Researcher: The starting design is a 63-residue minibinder against a cupin domain-containing protein from an unclassified Streptomyces.

Target: MNAPRQPLIVHAEQAERIDFPHGGGFRLLADASDTGAAVGANRFTLPRGATGAPAHHHARSTEVFYVLDGSARFTLDDRTTTVAAGGLVCIPPGHVHAFGASPAATADLLVLLTPAVDRFDYFRTLGRIRHGLDTFAALLPEQDRYDVHFAPADTPQ

Starting design: NSDEAYQEFARLIQQLYNLVMRIKNSGGDASDEEEEEVKELDRRAQALLQRNDTMSFAIAFFV

Predicted complex (target, then binder):
């Protein structure tokens, strides 16, 4: 039998940082393997007005966004809303969503996934793609592994 | 403008996804023509992503 799981503590300076060339990026906090798939946690920092996610959904997981600072814009299924710091968005499996920073604001987001899927490698690959060091073609076949399912803007609900 | 570039990026990613998954589902053996189409779609998506303006397509296939 494995030893009982221990509390996980990740101080900000210990979190792996993935910075984008023009600002913003990821801070990798907890992966599924760190928590027995109970929760995944990452921080996303978006520069002013940055477009965040294209429309996508998760088949297995609930995703929770907490706005740490600034203001984020969400498209949830077919509705768009703005959420300021202190606000929370909880997206059950199967709901198509997109997000970004509000047009006149930055956004600093804590993003939780429960149950979790291991996704640190997904974010590491996105970082390499953002720096021109990897390809979308290498990432896209892995979407089932990461439970990220891209939906184009014109796909019906 | 940034909305048009974003929509084109999303369309390219969907086309690339469909093509890559078709190749994977057929056993992973791409023809020379399919390989070139994958590279071209990827190159076009990369070019949109790497634009020098402050409008960043944060890659959010991760959430």
């Amino acid at each position: 039998m494995n030893a009982p799981r221990q509390p996980l503590i990740v101080h900000a300076e210990q979190a792996e940082r993935i910075d984008f060339p023009h600002g913003g990026g990821f801070r990798l906090l907890a992966d599924a393997s760190d928590t027995g798939a109970a929760v995944g946690a990452n921080r996303f920092t978006l520069p002013r007005g940055a477009t965040g996610a294209p429309a996508h959904h998760h088949a297995r997981s609930t995703e929770v966004f907490y706005v740490l600072d600034g203001s984020a814009r969400f498209t949830l299924d077919d509705r768009t809303t703005t959420v300021a710091a202190g606000g929370l968005v909880c997206i059950p499996p199967g709901h198509v969503h997109a997000f970004g920073a509000s047009p006149a604001a930055t956004a600093d987001l804590l993003v939780l996934l429960t149950p979790a899927v291991d996704r640190f490698d997904y974010f590491r690959t996105l970082g390499r793609i953002r720096h021109g060091l990897d390809t979308f073609a290498a990432l896209l076949p892995e979407q089932d592994r990461y439970d990220v399912h891209f939906a184009p803007a014109d796909t019906p609900q | 403008n940034s909305d048009e570039a974003y929509q084109e990026f999303a369309r390219l990613i969907q086309q690339l996804y469909n093509l890559v998954m078709r190749i994977k589902n057929s056993g992973g053996d791409a023809s020379d023509e399919e390989e070139e189409e994958v590279k071209e779609l990827d190159r076009r998506a990369q070019a949109l992503l790497q634009r020098n303006d402050t409008m960043s397509f944060a890659i959010a296939f991760f959430v």

How does it sit?

Modeller: Every structure and outcome here is computed rather than measured. The binder's first two helices surround target Phe136 with Phe9, Ile13, Leu16, Ala45 and Leu49, while Asp42 hydrogen-bonds to the target backbone there. The third helix leads the binder's last residue, Val63, into a pocket lined by target Phe44 and Phe99.

Researcher: How does the candidate Lys24→Tyr + Ala45→Tyr bind compared with this baseline?

Modeller: It is predicted to bind far more weakly, with no reliable placement. Lys24 hydrogen-bonds to the backbone of target Pro141, and Ala45 lies against target Phe136. Tyrosine could lose that bond or crowd the ring.

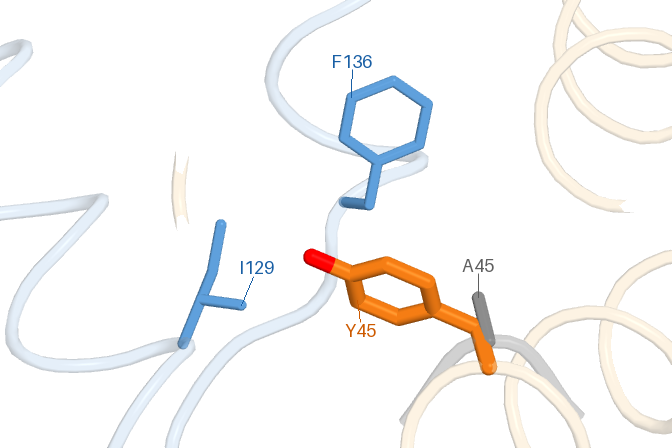
Ala45→Tyr near target Ile129 and Phe136, with the old side chain gray, the new one orange and target residues blue. The close-ups each come from a single predicted structure, whose polar contacts are dashed; the text goes by what most predictions agree on, which may be fewer bonds.

Researcher: Does Ser56→Glu + Phe57→Gly improve affinity?

Modeller: Yes, predicted affinity improves, and this becomes the baseline. Ser56's hydrogen bond to target Arg130 goes, and Glu56 finds no steady partner. Phe57 had none either, and Gly57 only grazes target Gly49 and Ala50. These contacts don't explain the gain.

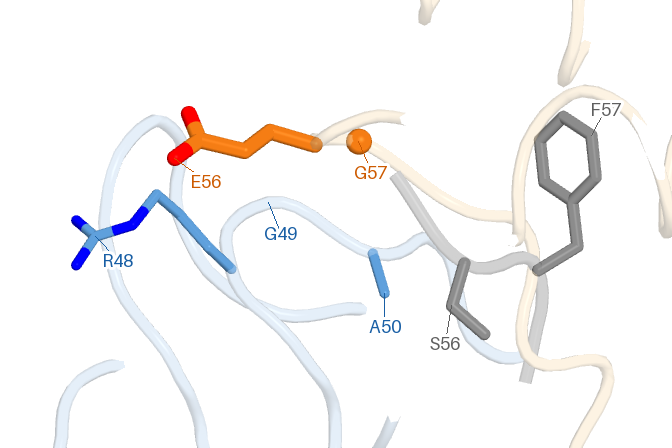
Ser56→Glu + Phe57→Gly near target Arg48, Gly49 and Ala50, with the old binder laid onto the new pose.

Researcher: How does binding shift, if at all, with Phe9→Pro + Glu56→Lys?

Modeller: It shifts sharply downward in the prediction. Pro9 gives up the packing on target Phe136, and proline tends to disrupt a helix. Lys56 merely brushes target Arg48, a like charge. Either could hurt.

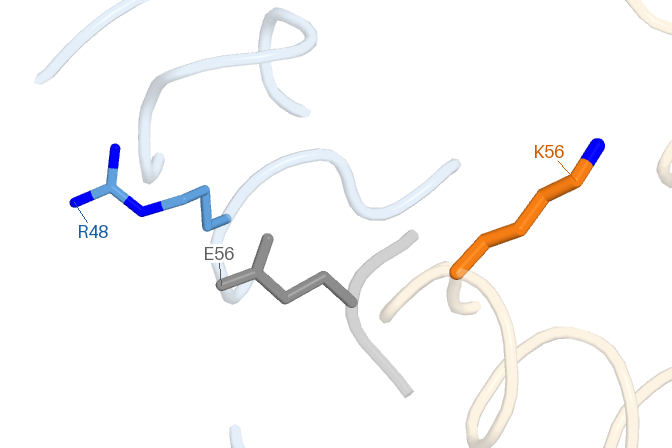
Glu56→Lys beside target Arg48.

Researcher: Would Ala45→Gly + Phe61→Tyr be preferred over the baseline?

Modeller: No, the baseline is expected to bind better. Without a methyl group, Gly45 hardly reaches target Phe136. Residue 61 leaves target Pro54, Leu126 and Phe136 for Phe20, Phe26 and Leu46, and hydrogen-bonds to the backbone of target Thr45. Those new contacts apparently don't repay the losses.

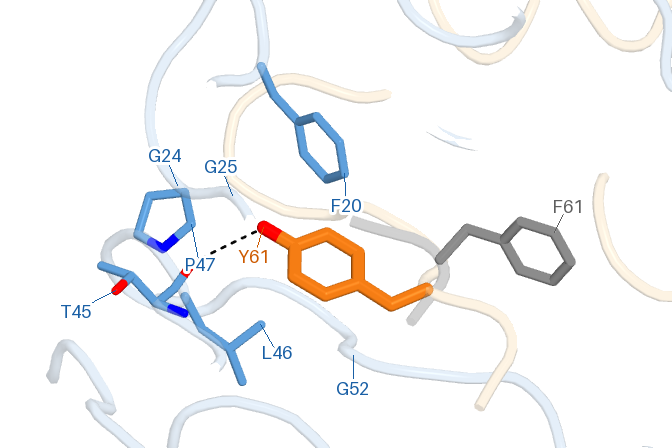
Phe61→Tyr near target Phe20, Thr45 and Leu46.

Researcher: How does Tyr6→Leu + Phe61→Met compare?

Modeller: It is modelled to bind more tightly and is the new baseline. Leu6 loses tyrosine's hydrogen bond to the backbone of target Ala53 and only skims that loop. Met61 rests on target Pro54 and Phe150, and its backbone bonds to target His56. Binder Glu56 now forms a salt bridge with target Arg130. Flexible methionine may let the third helix settle better, though neither change is isolated.

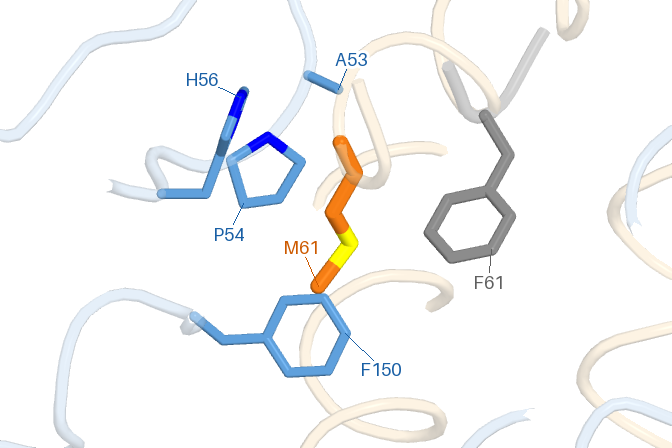
Phe61→Met near target Pro54, His56 and Phe150, with the old binder laid onto the new pose.

Researcher: Is affinity improved by Leu6→Gln + Leu16→Arg + Glu56→Ala + Val63→Lys?

Modeller: No, computed affinity drops steeply, and no dependable pose emerges. Leu16 packs on target Phe136 and Leu140, and Val63 on target Phe26, Phe44 and Phe99, so two charges land on greasy surfaces. Ala56 also cannot keep the salt bridge. Any of these might be responsible.

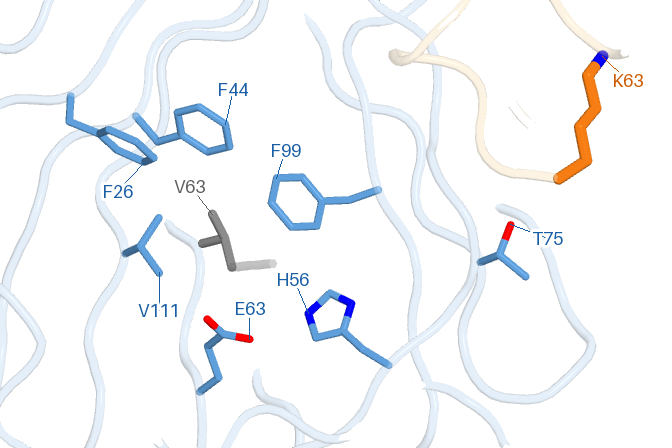
Val63→Lys near target Phe26, Phe44 and Phe99, with the variant laid onto the baseline pose.

Researcher: Does binding shift with Ala10→Val + Leu16→Arg?

Modeller: The prediction shifts far downward, again without a credible pose. Arg16 is common to both candidates, which makes charge against target Phe136 and Leu140 the suspect. But branched valine suits a helix less well than Ala10, which sits on target Pro54, so it may contribute.

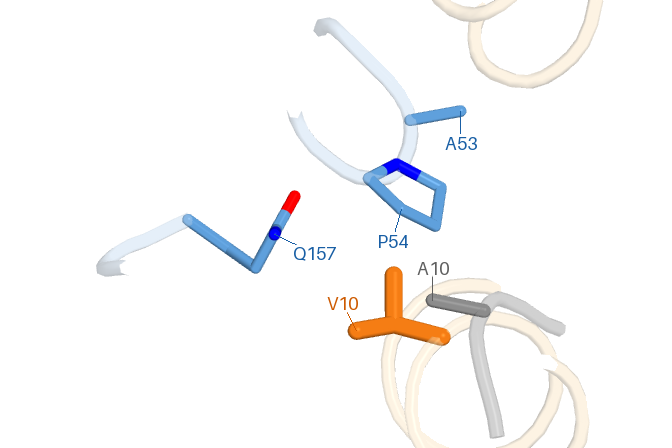
Ala10→Val near target Ala53, Pro54 and Gln157.

Researcher: Would Asp53→Pro + Val63→Ile engage the target better?

Modeller: No, neither it nor the baseline is predicted to bind appreciably better. Pro53 packs on target His22, which aspartate scarcely met. Ile63 keeps valine's three aromatic partners and its backbone bonds to target His58 and Arg119, so the pocket seems to accept an extra carbon.

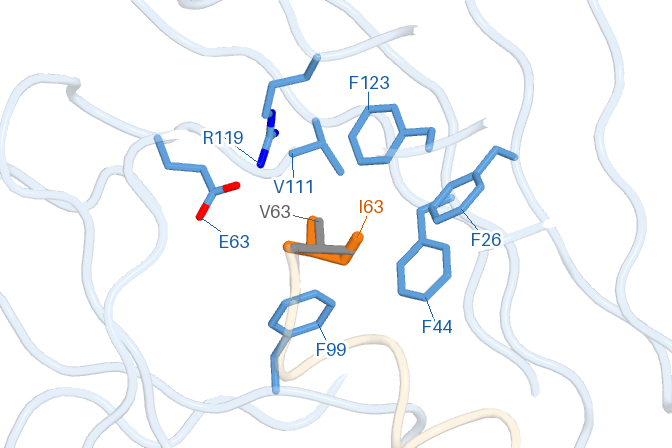
Val63→Ile among target Phe26, Phe44 and Phe99.

Researcher: Describe the binding of Phe9→Tyr + Gln46→Thr + Asp53→Gln + Ala60→Phe.

Modeller: It is expected to bind much as the baseline does. Tyr9 keeps target Phe136 and adds Pro54. Gln53 bonds to the backbone of target Arg48, and Phe60 extends alanine's packing to target Phe20, Phe26 and Leu46. Thr46, however, loses the bond to the backbone of target Asp134. Gains and losses may cancel.

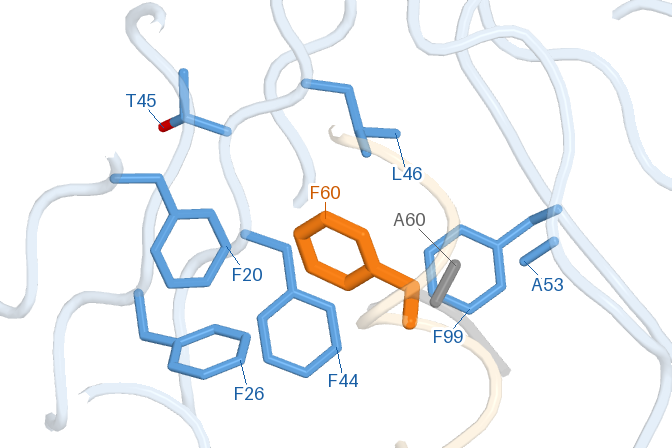
Ala60→Phe among target Phe20, Phe26, Phe44, Leu46 and Phe99.

Researcher: Does Gln7→Arg + Ala10→His raise affinity?

Modeller: No, modelled affinity is about steady. Position 7 has no lasting target contact either way. His10 keeps target Pro54 and adds packing on Ala153 and a bond to Ala151's backbone, while binder Tyr17 loses target Phe150.

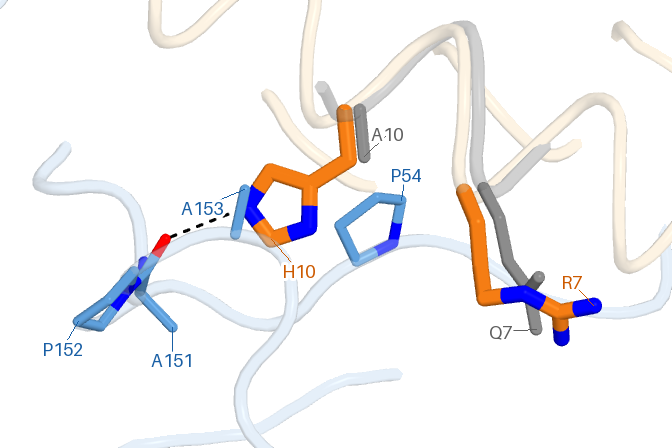
Gln7→Arg + Ala10→His, with target Pro54, Ala151, Pro152 and Ala153.

Researcher: Which way, if any, does Arg51→Asp + Asp53→Pro + Thr54→Ser + Val63→Ile move binding?

Modeller: Predicted binding hardly moves. Pro53 and Ile63 behave as before. Position 51 stays clear of the target, which may be why reversing its charge is tolerated. Ser54 only brushes target Gly49, where threonine packed.

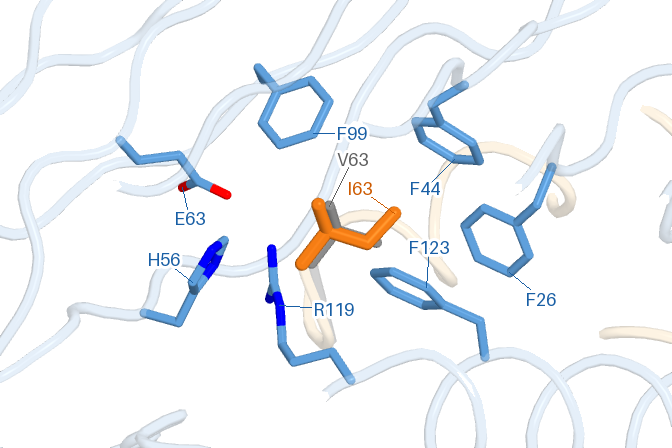
Val63→Ile near target Phe26, Phe44, Phe99 and Arg119.

Researcher: Is Ala10→His + Val63→Ile preferable to the baseline?

Modeller: No, the two are computed to bind about equally. His10 again bonds to the backbone of target Ala151, and Ile63 also reaches target Phe123. Extra contacts need not mean a better prediction.

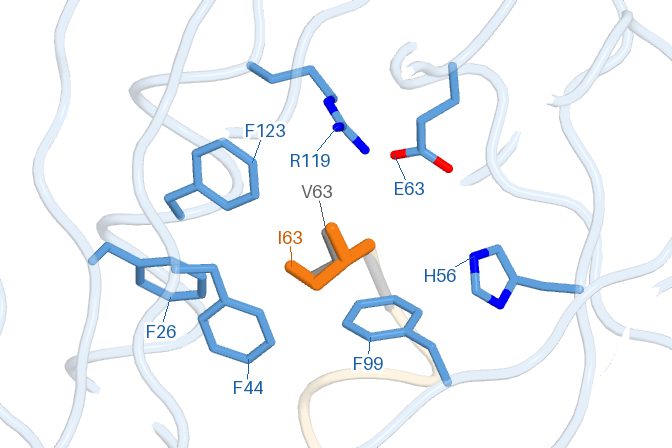
Val63→Ile near target Phe26, Phe44, Phe99 and Phe123.

Researcher: How does Phe9→Tyr + Glu56→Pro bind?

Modeller: More weakly than the baseline, by prediction. Tyr9 still packs on target Phe136. Pro56 touches just target Ala50, giving up glutamate's salt bridge to Arg130, its bond to His22's backbone and its packing on Phe20 and Pro47. Since Tyr9 appeared in a neutral candidate, proline is the likelier cause.

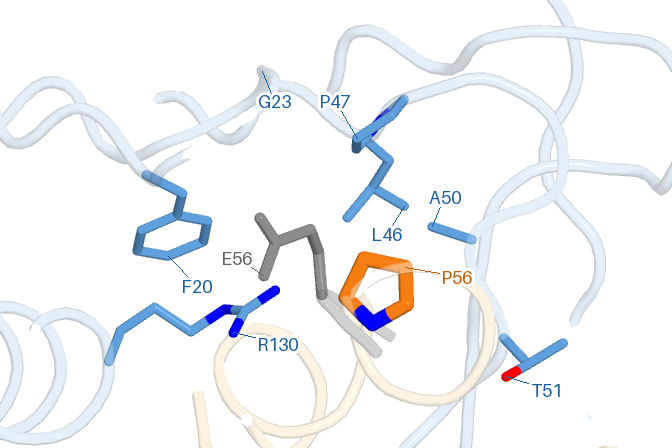
Glu56→Pro near target Phe20, Pro47, Ala50 and Arg130.

Researcher: Does Phe9→Met + Met21→Lys + Gln46→His + Ala60→Phe improve affinity?

Modeller: No, expected affinity falls a long way. Met9 loses target Phe136, and Phe60 lies outside the aromatic pocket this time. Lys21 trades packing on target Pro141 for a salt bridge with Asp144, and binder Lys24 loses its hydrogen bond. His46 keeps the bond to target Asp134 and adds packing. Lost hydrophobic contact plausibly outweighs those gains.

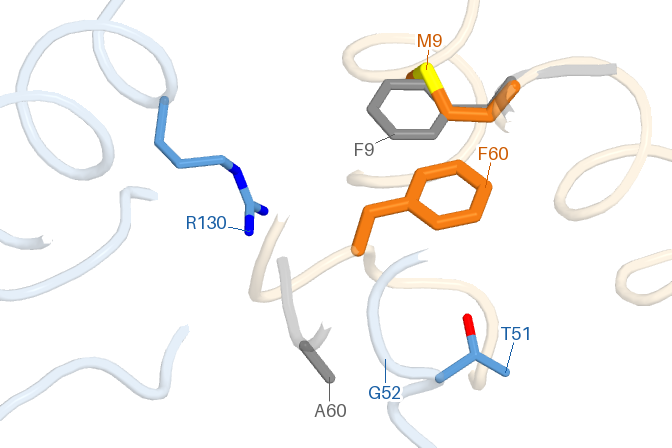
Phe9→Met + Ala60→Phe, with target Thr51, Gly52 and Arg130 and the old binder laid onto the new pose.

Researcher: What shift, if any, comes with Ala10→Arg + Asp53→Phe?

Modeller: A downward one in predicted binding. Arg10 leaves target Pro54 to bond with the backbone of Pro152, Ala153 and Thr155, while Phe53 packs on target His22 and Arg130. The binder moves, and its Tyr17, Val20 and Leu49 each lose a hydrophobic partner. The new contacts may come at the expense of the overall fit.

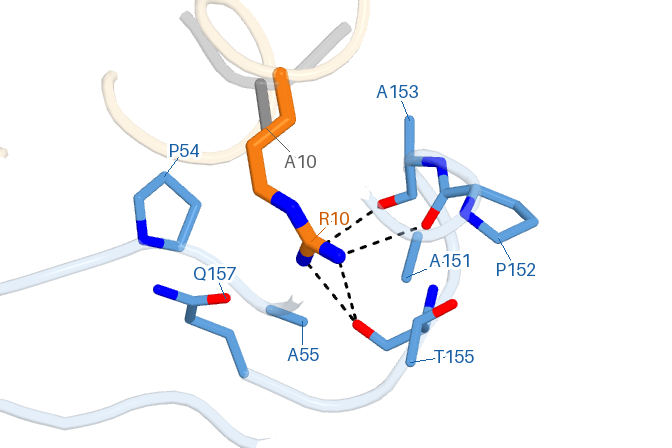
Ala10→Arg near target Pro54, Pro152, Ala153 and Thr155.

Researcher: Would Asp42→Tyr + Gln46→Lys be preferred?

Modeller: No, the baseline is predicted to bind far better, and the candidate has no trustworthy pose. Asp42 bonds to the backbone of target Phe136 and Ala137 at the start of a helix, where a carboxylate suits the exposed amide groups. Tyrosine probably cannot copy that. Gln46's bond to target Asp134 is also at stake, although the neutral candidate with Thr46 did without it.

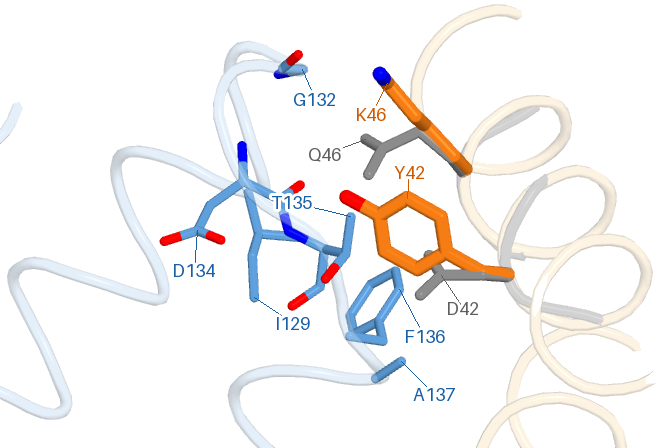
Asp42→Tyr + Gln46→Lys near target Asp134, Phe136 and Ala137, with the variant laid onto the baseline pose.

Researcher: How does Ala10→His + Gln14→Ile + Asp53→Pro + Val63→Ile compare?

Modeller: It is modelled to bind more tightly and becomes the baseline. Ile14 packs on target Phe150 and Ala153, where glutamine made only glancing contact. His10, Pro53 and Ile63 repeat their earlier contacts. Those three appeared in neutral candidates, so added hydrophobic packing at 14 is a reasonable explanation, but the combination may matter.

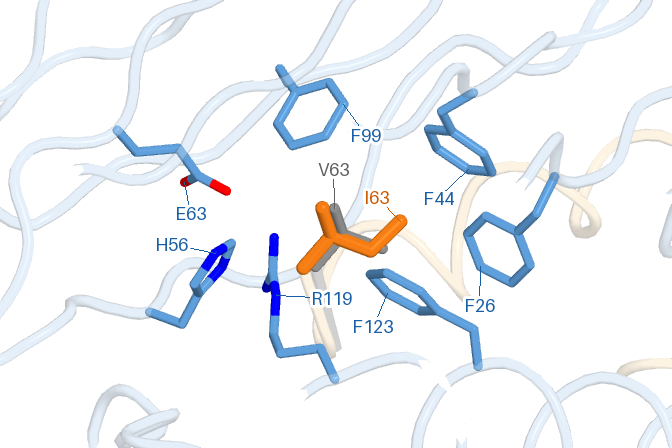
Val63→Ile near target Phe26, Phe44, His56 and Phe99.

Researcher: Which design is best overall?

Modeller: That last one, predicted to bind far better than the start, with a confidently modelled interface. It carries Tyr6→Leu + Ala10→His + Gln14→Ile + Asp53→Pro + Ser56→Glu + Phe57→Gly + Phe61→Met + Val63→Ile.

Final design: NSDEALQEFHRLIIQLYNLVMRIKNSGGDASDEEEEEVKELDRRAQALLQRNPTMEGAIAMFI

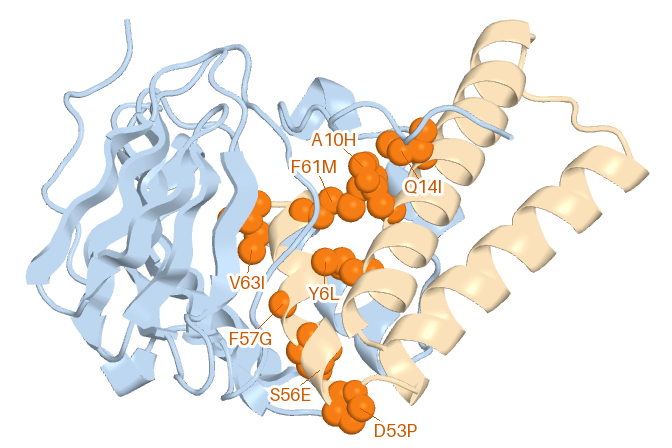
The final complex, with the target pale blue, the binder pale orange and the side chains that differ from the start as orange spheres.

Researcher: What does this target want from a binder?

Modeller: The predictions favor a hydrophobic cradle for target Phe136 and Leu140: an aromatic ring at binder position 9, aliphatic side chains at 13, 16 and 49, and alanine at 45. They favor Ile14 and Met61 against target Phe150, Phe62 against target Tyr122 and Leu126, and valine or isoleucine at 63 in the aromatic pocket. The favored polar anchors are Asp42 and Lys24 on the target backbone, and Glu56 opposite target Arg130.

They disfavor candidates with charge at 16 or 63, proline at 9 or 56, or replacements for Asp42 or Ala45, and bulky additions that displace the binder. Because every change came with others, these preferences remain inferences.